User: The target is a bacterial DUF1572 domain-containing protein, with this sequence: MPEVSENFLDKARRLLAEEYLPKIERCMERLNDEQVWWRASRESNSIGNLMLHMAGNARQWILSGVGGATDERDRQSEFDERRAIPKTELLAHLKRVLADVDEVLAGLNSSALLETRKIQGYDVTVLEAVFHVVEHFSMHTGQIILLTKMLTQGDMRFYDFSGNAPKENWDKKSGV

The starting design is a 67-residue minibinder: MTEEEKKEIRELTKEFFSKLGIEPPYSAEALDDMKFTEESLQELKDFLKENGITEEQFLEVFLDLDI

In silico complex, binder last:
Amino acid sequence: MPEVSENFLDKARRLLAEEYLPKIERCMERLNDEQVWWRASRESNSIGNLMLHMAGNARQWILSGVGGATDERDRQSEFDERRAIPKTELLAHLKRVLADVDEVLAGLNSSALLETRKIQGYDVTVLEAVFHVVEHFSMHTGQIILLTKMLTQGDMRFYDFSGNAPKENWDKKSGV
Amino acid sequence: MTEEEKKEIRELTKEFFSKLGIEPPYSAEALDDMKFTEESLQELKDFLKENGITEEQFLEVFLDLDI
């Protein structure tokens, strides 16, 4: 039944566009460009590196692996980047990649989810590739959130507690 | 930091988050304001201090997870 496939793809699309991207945007609002490129040591990652990595992963797995675009990823360059690319440019880049990802996911029919692809050296189904990108985004968004909380010592204000129950407090349209 | 120090920090990190009911991988849902509150953040800082770990050392290990 295609209802399961449609529900899976719809949830994946909403998580990327309406949960992870808006939360990353809120973190970028709190951080200055220096903090985005802050690193604990010469060999460690910054939020800037993580944002490049998330975009590269989504492009490789969805645009290339599922959608058929040429895979030109240079994974190491994501971690080697030391230029202080402005946070607005990093965010614009991630938004463009996620818009392209959303277009590929919107075009999938239910019969495609169990088709096999070779992605980053792994044999996976299309379903597994989508799940991988969602899981990958969730984990790295969590890292960005925690770092932002520690660097700013502030409530991210994802929820409004002023009423009788918590209410989501972010713009779910920012990812589109 | 040495690999042994990083390993210890990873184990202490797991110990701390487990008390909050949070297990790896540490997701956006686990670390948003609903589960990881301002009080939780202060508890983490106190825990790191009690174990002689700087916030920088913690973040070096934490941001390298699952790369």
């Amino acid at each position: 039944m295609p209802e399961v496939s449609e529900n899976f793809l719809d949830k994946a699309r909403r998580l990327l566009a309406e949960e992870y991207l808006p939360k990353i945007e809120r973190c970028m609002e709190r951080l200055n460009d220096e903090q985005v490129w802050w690193r604990a040591s010469r060999e460690s990652n910054s939020i800037g590196n993580l944002m490049l990595h998330m975009a590269g992963n989504a492009r490789q797995w969805i645009l290339s692996g599922v959608g058929g675009a040429t895979d030109e990823r240079d994974r190491q360059s994501e971690f080697d980047e030391r230029r202080a690319i402005p946070k607005t440019e990093l965010l614009a880049h991630l938004k463009r990649v996620l818009a392209d990802v959303d277009e590929v996911l919107a075009g999938l029919n239910s019969s495609a989810l169990l088709e096999t692809r070779k992605i980053q050296g792994y044999d996976v189904t299309v379903l597994e590739a989508v799940f991988h990108v969602v899981e990958h985004f969730s984990m790295h968004t969590g890292q960005i959130i925690l770092l932002t909380k520690m660097l700013t010592q502030g409530d991210m204000r994802f929820y409004d507690f002023s009423g009788n129950a918590p209410k989501e407090n972010w713009d779910k349209k920012s990812g589109v | 930091m040495t690999e042994e120090e990083k390993k210890e920090i990873r184990e202490l990190t797991k110990e701390f988050f487990s008390k909050l009911g949070i297990e790896p991988p540490y997701s956006a849902e686990a670390l948003d304001d609903m589960k990881f509150t301002e009080e939780s953040l202060q508890e983490l800082k106190d825990f790191l201090k009690e174990n002689g770990i700087t916030e920088e050392q913690f973040l070096e290990v934490f941001l390298d997870l699952d790369i």

Where does it sit on the target?

Model: It lies along the target helix running through Ser138, Gly142, Gln143, Leu146, Lys149 and Met150. A long binder loop reaches toward the target's Tyr20 and Lys23, while the binder's third helix extends toward the target's Trp38 and Ser41. All structures and outcomes here are computed, with the predicted interface used to judge each mutant, and none is measured.

User: With the starting design as the baseline, what happens on changing the binder's leucine 31 to alanine and phenylalanine 36 to valine?

Model: The pair is computed to be strongly unfavorable. The binder shifts, and although Ala31 still touches the target's Gly142, Val36 loses the packing on target Leu146 and the backbone hydrogen bond to target Lys149. Shrinking both loop side chains probably leaves this surface poorly filled.

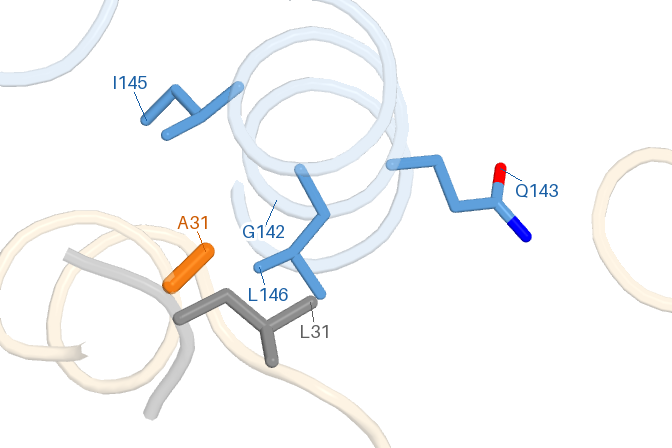
Leucine 31 to alanine near target Gly142, Ile145 and Leu146, with the old side chain gray, the new one orange and target residues blue. Each close-up shows one of several predicted models, with close polar atoms joined by dashes; some don't hold up in repeat predictions, and the text doesn't count them.

User: What about phenylalanine 36 to tyrosine?

Model: It comes out far behind in the prediction. Tyr36 also gives up both contacts and only grazes the target's Lys149. The added hydroxyl may be hard to accommodate where the plain ring rests on a nonpolar surface.

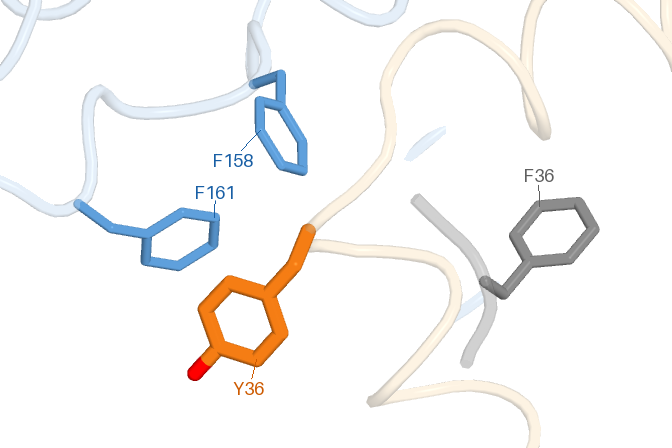
Phenylalanine 36 to tyrosine near target Phe158 and Phe161, with the old binder laid onto the new pose.

User: And aspartate 33 to tryptophan?

Model: The predicted effect is negative. Asp33 makes a salt bridge with the target's Lys149 and hydrogen bonds to the backbone of its Arg157 and Phe158. Trp33 instead lies against target Arg26, Cys27, Arg30 and Lys149, and binder Met34 loses packing. The new contacts apparently fail to compensate.

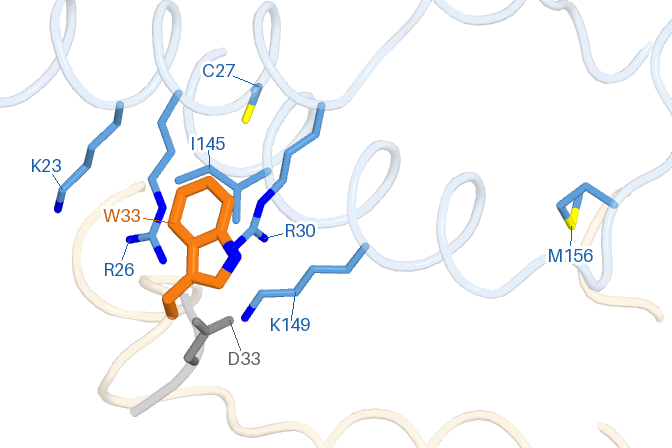
Aspartate 33 to tryptophan beside target Arg26, Cys27, Arg30 and Lys149.

User: How does alanine 28 to methionine fare?

Model: It is computed to be very unfavorable, and the binder has no reliable placement. Ala28 nestles against the target's Tyr20, Ser138 and Thr141, with its backbone hydrogen bonded to Ser138. So close an approach probably leaves no room for a long side chain.

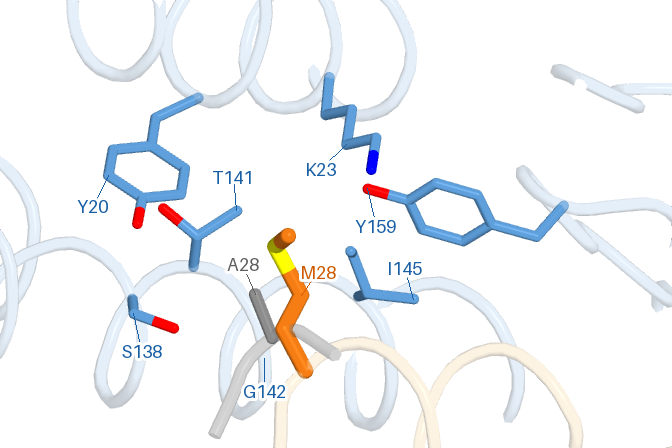
Alanine 28 to methionine among target Tyr20, Ser138 and Thr141.

User: Suppose we change phenylalanine 58 to arginine and leucine 63 to arginine.

Model: That mutant comes out far behind, with no dependable predicted pose. In the baseline, Phe58 covers the target's Leu146 and Met150, and Leu63 meets its Gln143 and Leu147. Burying charges on this largely nonpolar face is likely costly, though either arginine could be responsible.

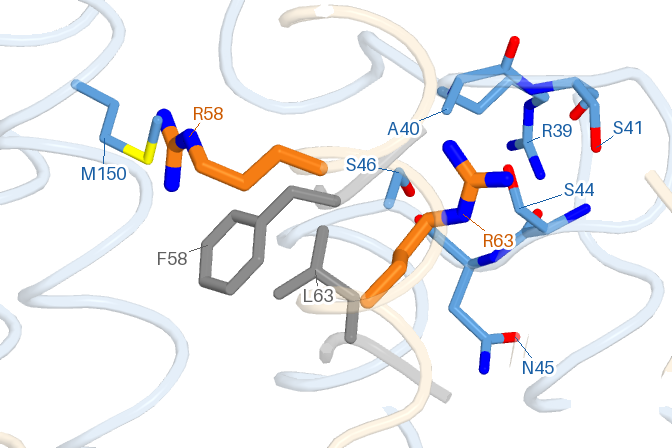
Phenylalanine 58 to arginine and leucine 63 to arginine, laid onto the earlier pose near target Ser44, Asn45 and Met150.

User: What does phenylalanine 62 to tyrosine do?

Model: It comes out about level in the prediction, so the baseline stays. Tyr62 preserves the packing on the target's Gln143 and Leu146 and the backbone hydrogen bond to Gln143. This position seems to have room for a hydroxyl.

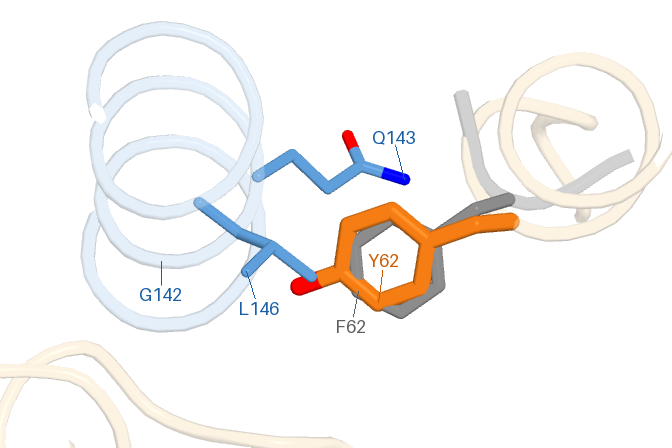
Phenylalanine 62 to tyrosine beside target Gly142, Gln143 and Leu146.

User: And leucine 59 to isoleucine with glutamate 60 to aspartate?

Model: Together they are computed to be unfavorable. Ile59 keeps leucine's contacts with target Trp38, Leu147 and Met150 and adds Ala40. The shorter Asp60 leaves target Ala40 and hydrogen bonds to Ser44 in place of Ser41. Altered branching or reduced reach could matter, but the pair cannot separate them.

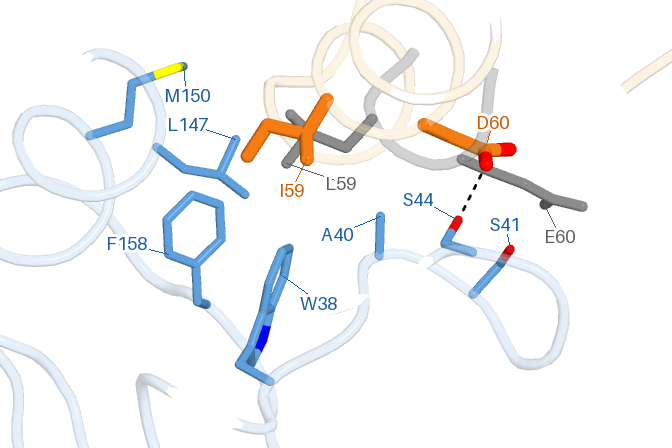
Leucine 59 to isoleucine and glutamate 60 to aspartate near target Trp38, Ser41, Ser44 and Leu147.

User: What about leucine 31 to phenylalanine with aspartate 33 to tyrosine?

Model: The predicted effect is positive, and this mutant becomes the baseline. Phe31 retains leucine's contacts with target Gly142 and Lys149 while spreading onto Ile145 and Leu146. Tyr33 gives up the salt bridge but packs against target Asp171, Lys172 and Gly175, forming a backbone hydrogen bond with Val176. Fuller nonpolar coverage and a hold on the target's tail could both help, and neither mutation can take sole credit.

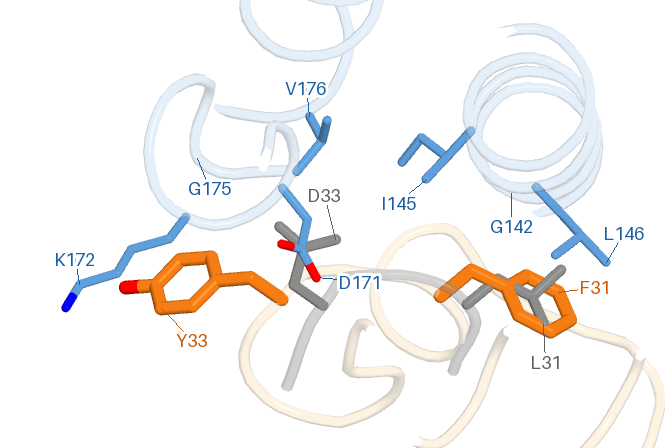
Leucine 31 to phenylalanine and aspartate 33 to tyrosine with target Ile145, Leu146, Asp171, Lys172 and Val176.

User: From there, how does serine 27 to threonine do?

Model: It comes out behind in the prediction. Either residue only brushes the target's Ser138 and Gly142, but the neighboring binder Ala28 loses its packing on Ser138. The extra methyl may nudge the loop out of position.

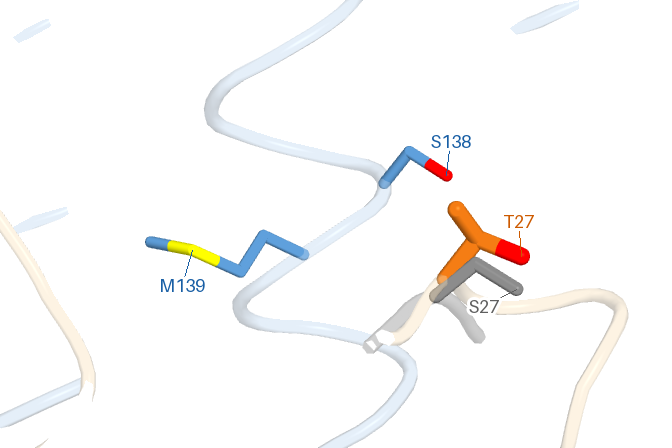
Serine 27 to threonine near target Ser138 and Met139.

User: And phenylalanine 58 to tyrosine?

Model: The predicted effect is strongly negative. The ring still lies on target Leu146 and Met150, so its own contacts do not explain the drop. Binder Leu65 loses its backbone hydrogen bond to target Gln143, and a poorly accommodated hydroxyl may be disturbing the fit.

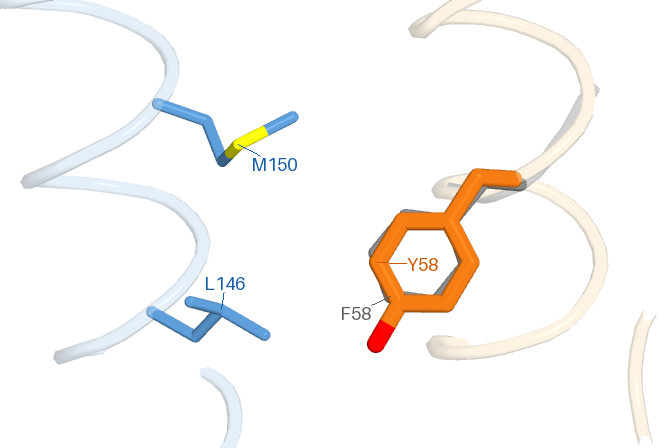
Phenylalanine 58 to tyrosine against target Leu146 and Met150.

User: What if phenylalanine 36 to tyrosine and phenylalanine 58 to tyrosine come together?

Model: The combination is computed to be highly unfavorable. Tyr58 keeps its packing, while Tyr36 again leaves the target's Leu146 and loses the hydrogen bond to its Lys149. Each mutation also does badly alone, and pairing them brings no rescue.

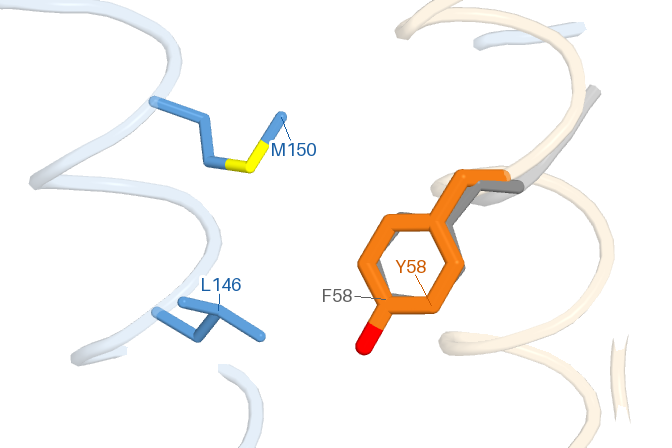
Phenylalanine 58 to tyrosine in the double mutant, beside target Leu146 and Met150.

User: How about leucine 59 to tyrosine?

Model: This mutant comes out far behind in the prediction. Tyr59 still meets target Trp38, Leu147 and Met150 and adds Ala40, but the binder moves, and its Phe36 and Leu41 lose contacts with target Lys149. The ring is probably too bulky for the space leucine fills.

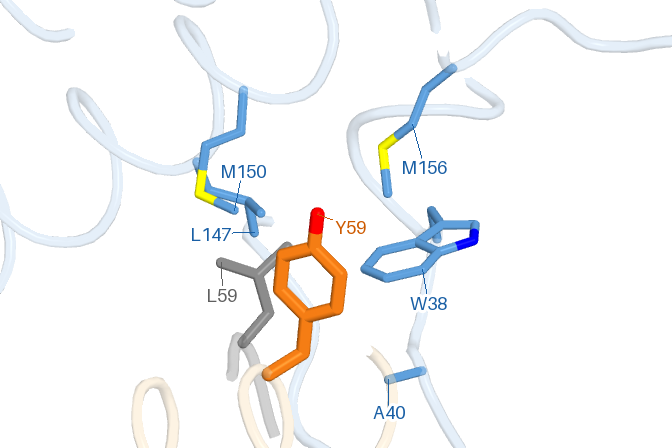
Leucine 59 to tyrosine among target Trp38, Ala40, Leu147 and Met150.

User: And phenylalanine 62 to glutamate?

Model: There is a large negative predicted effect. Glu62 keeps the backbone hydrogen bond to target Gln143, but the packing on Gln143 and Leu146 disappears and the pose changes. Since tyrosine is tolerated here, what likely matters is a ring covering that surface, which a charged carboxylate cannot replace.

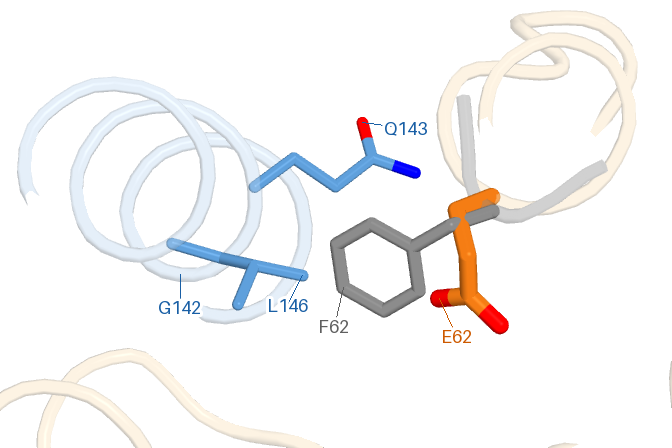
Phenylalanine 62 to glutamate near target Gly142, Gln143 and Leu146.

User: What happens with proline 24 to glutamate?

Model: It is computed to be favorable and joins Phe31 and Tyr33 in the baseline. Neither residue makes a lasting contact with the target, so contacts offer no explanation. Removing proline's backbone constraint might let the loop settle better, but that is conjecture.

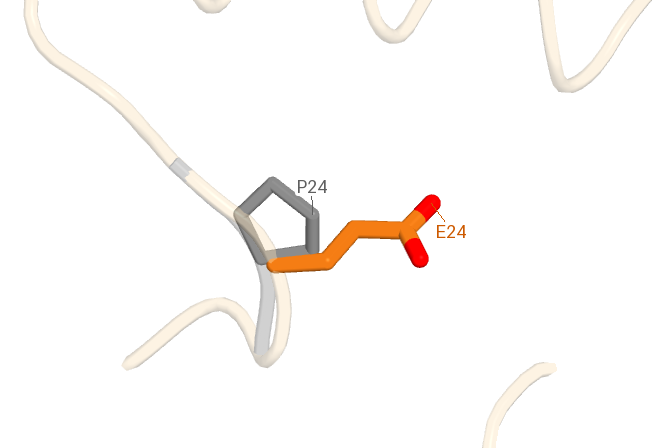
Proline 24 to glutamate, with no target residue close enough to be drawn.

User: What about phenylalanine 31 to tyrosine with leucine 59 to proline?

Model: The pair comes out far behind, and the prediction finds no convincing pose. Proline tends to break helices and could disrupt the one that sets Leu59 against target Trp38, Leu147 and Met150. Tyr31 also brings a hydroxyl to the nonpolar patch around target Ile145, so the cause remains ambiguous.

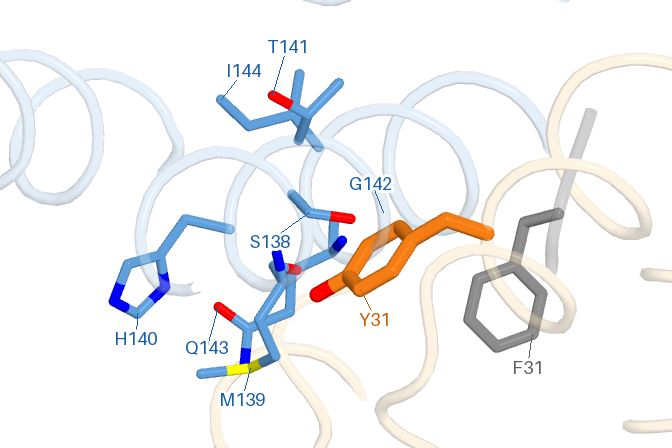
Phenylalanine 31 to tyrosine, laid onto the earlier pose near target Thr141, Gly142 and Gln143.

User: And phenylalanine 31 to lysine with tyrosine 33 to lysine?

Model: These are computed to be strongly unfavorable, leaving the binder's position uncertain. The baseline's rings cover the target's Gly142, Ile145, Leu146 and tail. Flexible lysines probably replace that packing poorly, and they add positive charge near target Lys149 and Lys172.

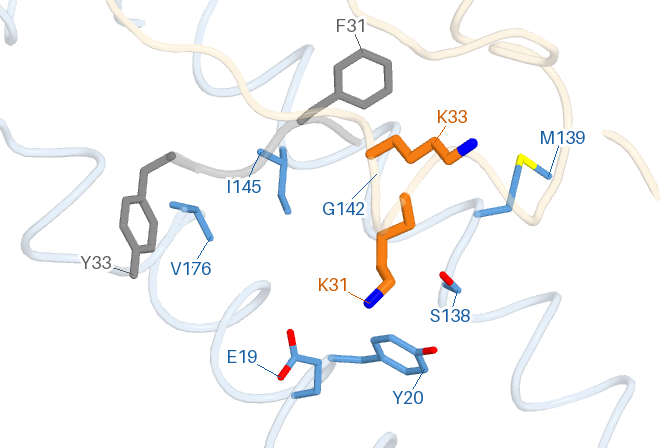
Phenylalanine 31 to lysine and tyrosine 33 to lysine, laid onto the earlier pose near target Gly142, Ile145 and Val176.

User: How do leucine 44 to arginine and aspartate 66 to threonine fare?

Model: The predicted effect is sharply negative, with no trustworthy pose. In the baseline, Leu44 hardly reaches target Met150, and Asp66 rests on target Met139. Those modest contacts explain little. Leu44 may support the binder's own fold, but the two mutations cannot be told apart.

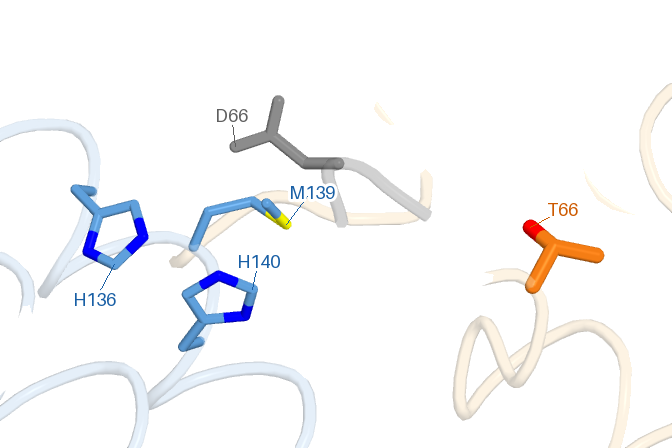
Aspartate 66 to threonine, laid onto the earlier pose near target His136, Met139 and His140.

User: And tyrosine 26 to valine?

Model: It comes out far behind in the prediction. Both residues only skim target Ser138 and Met139, and valine also brushes Gln143. Farther along the loop, however, binder Tyr33 loses target Asp171 and Lys172, and binder Asp32 loses target Val176. The Tyr26 ring may brace the loop so that others can make their contacts.

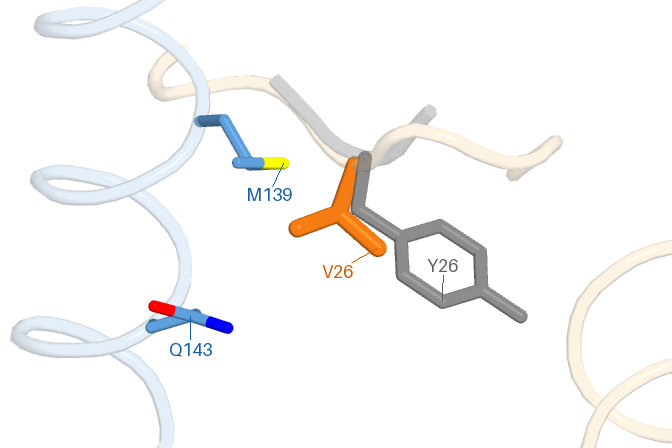
Tyrosine 26 to valine near target Met139 and Gln143.

User: Which design is best overall?

Model: The best in the predictions carries proline 24 to glutamate, leucine 31 to phenylalanine and aspartate 33 to tyrosine. It comes out ahead of the start, with a confidently modelled interface, although real binding is unknown.

Its sequence is: MTEEEKKEIRELTKEFFSKLGIEEPYSAEAFDYMKFTEESLQELKDFLKENGITEEQFLEVFLDLDI

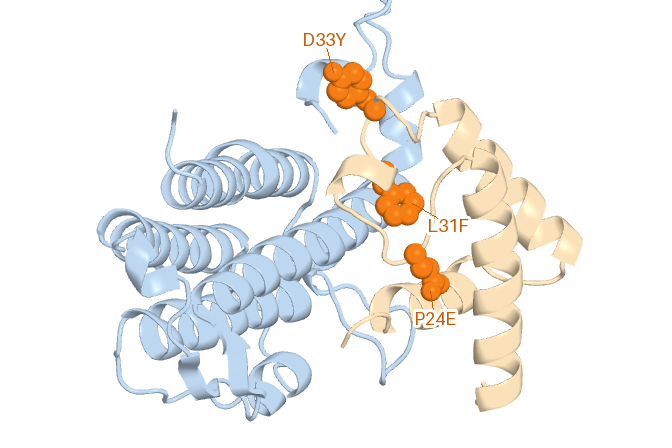
The final complex, with the target pale blue, the binder pale orange and side chains that differ from the start as orange spheres.

User: So what does this target want from a binder?

Model: The predictions favor nonpolar coverage of the target's Gly142, Ile145, Leu146, Leu147 and Met150. On the binder, that means phenylalanine at 36 and 58, phenylalanine or tyrosine at 62, and leucine at 59, with Leu63 alongside. Phe31 and Tyr33 are favored as a pair, extending the interface to the target's tail. Binder backbone hydrogen bonds to target Ser138, Gln143 and Lys149 accompany this packing.

In the binder's loop, they also favor a small residue at 28 and, despite little or no direct contact, glutamate at 24, tyrosine at 26 and serine at 27. They argue against hydroxyls on the rings at 36 and 58, extra bulk at 28 or 59, and charged replacements for the side chains covering the target's nonpolar face.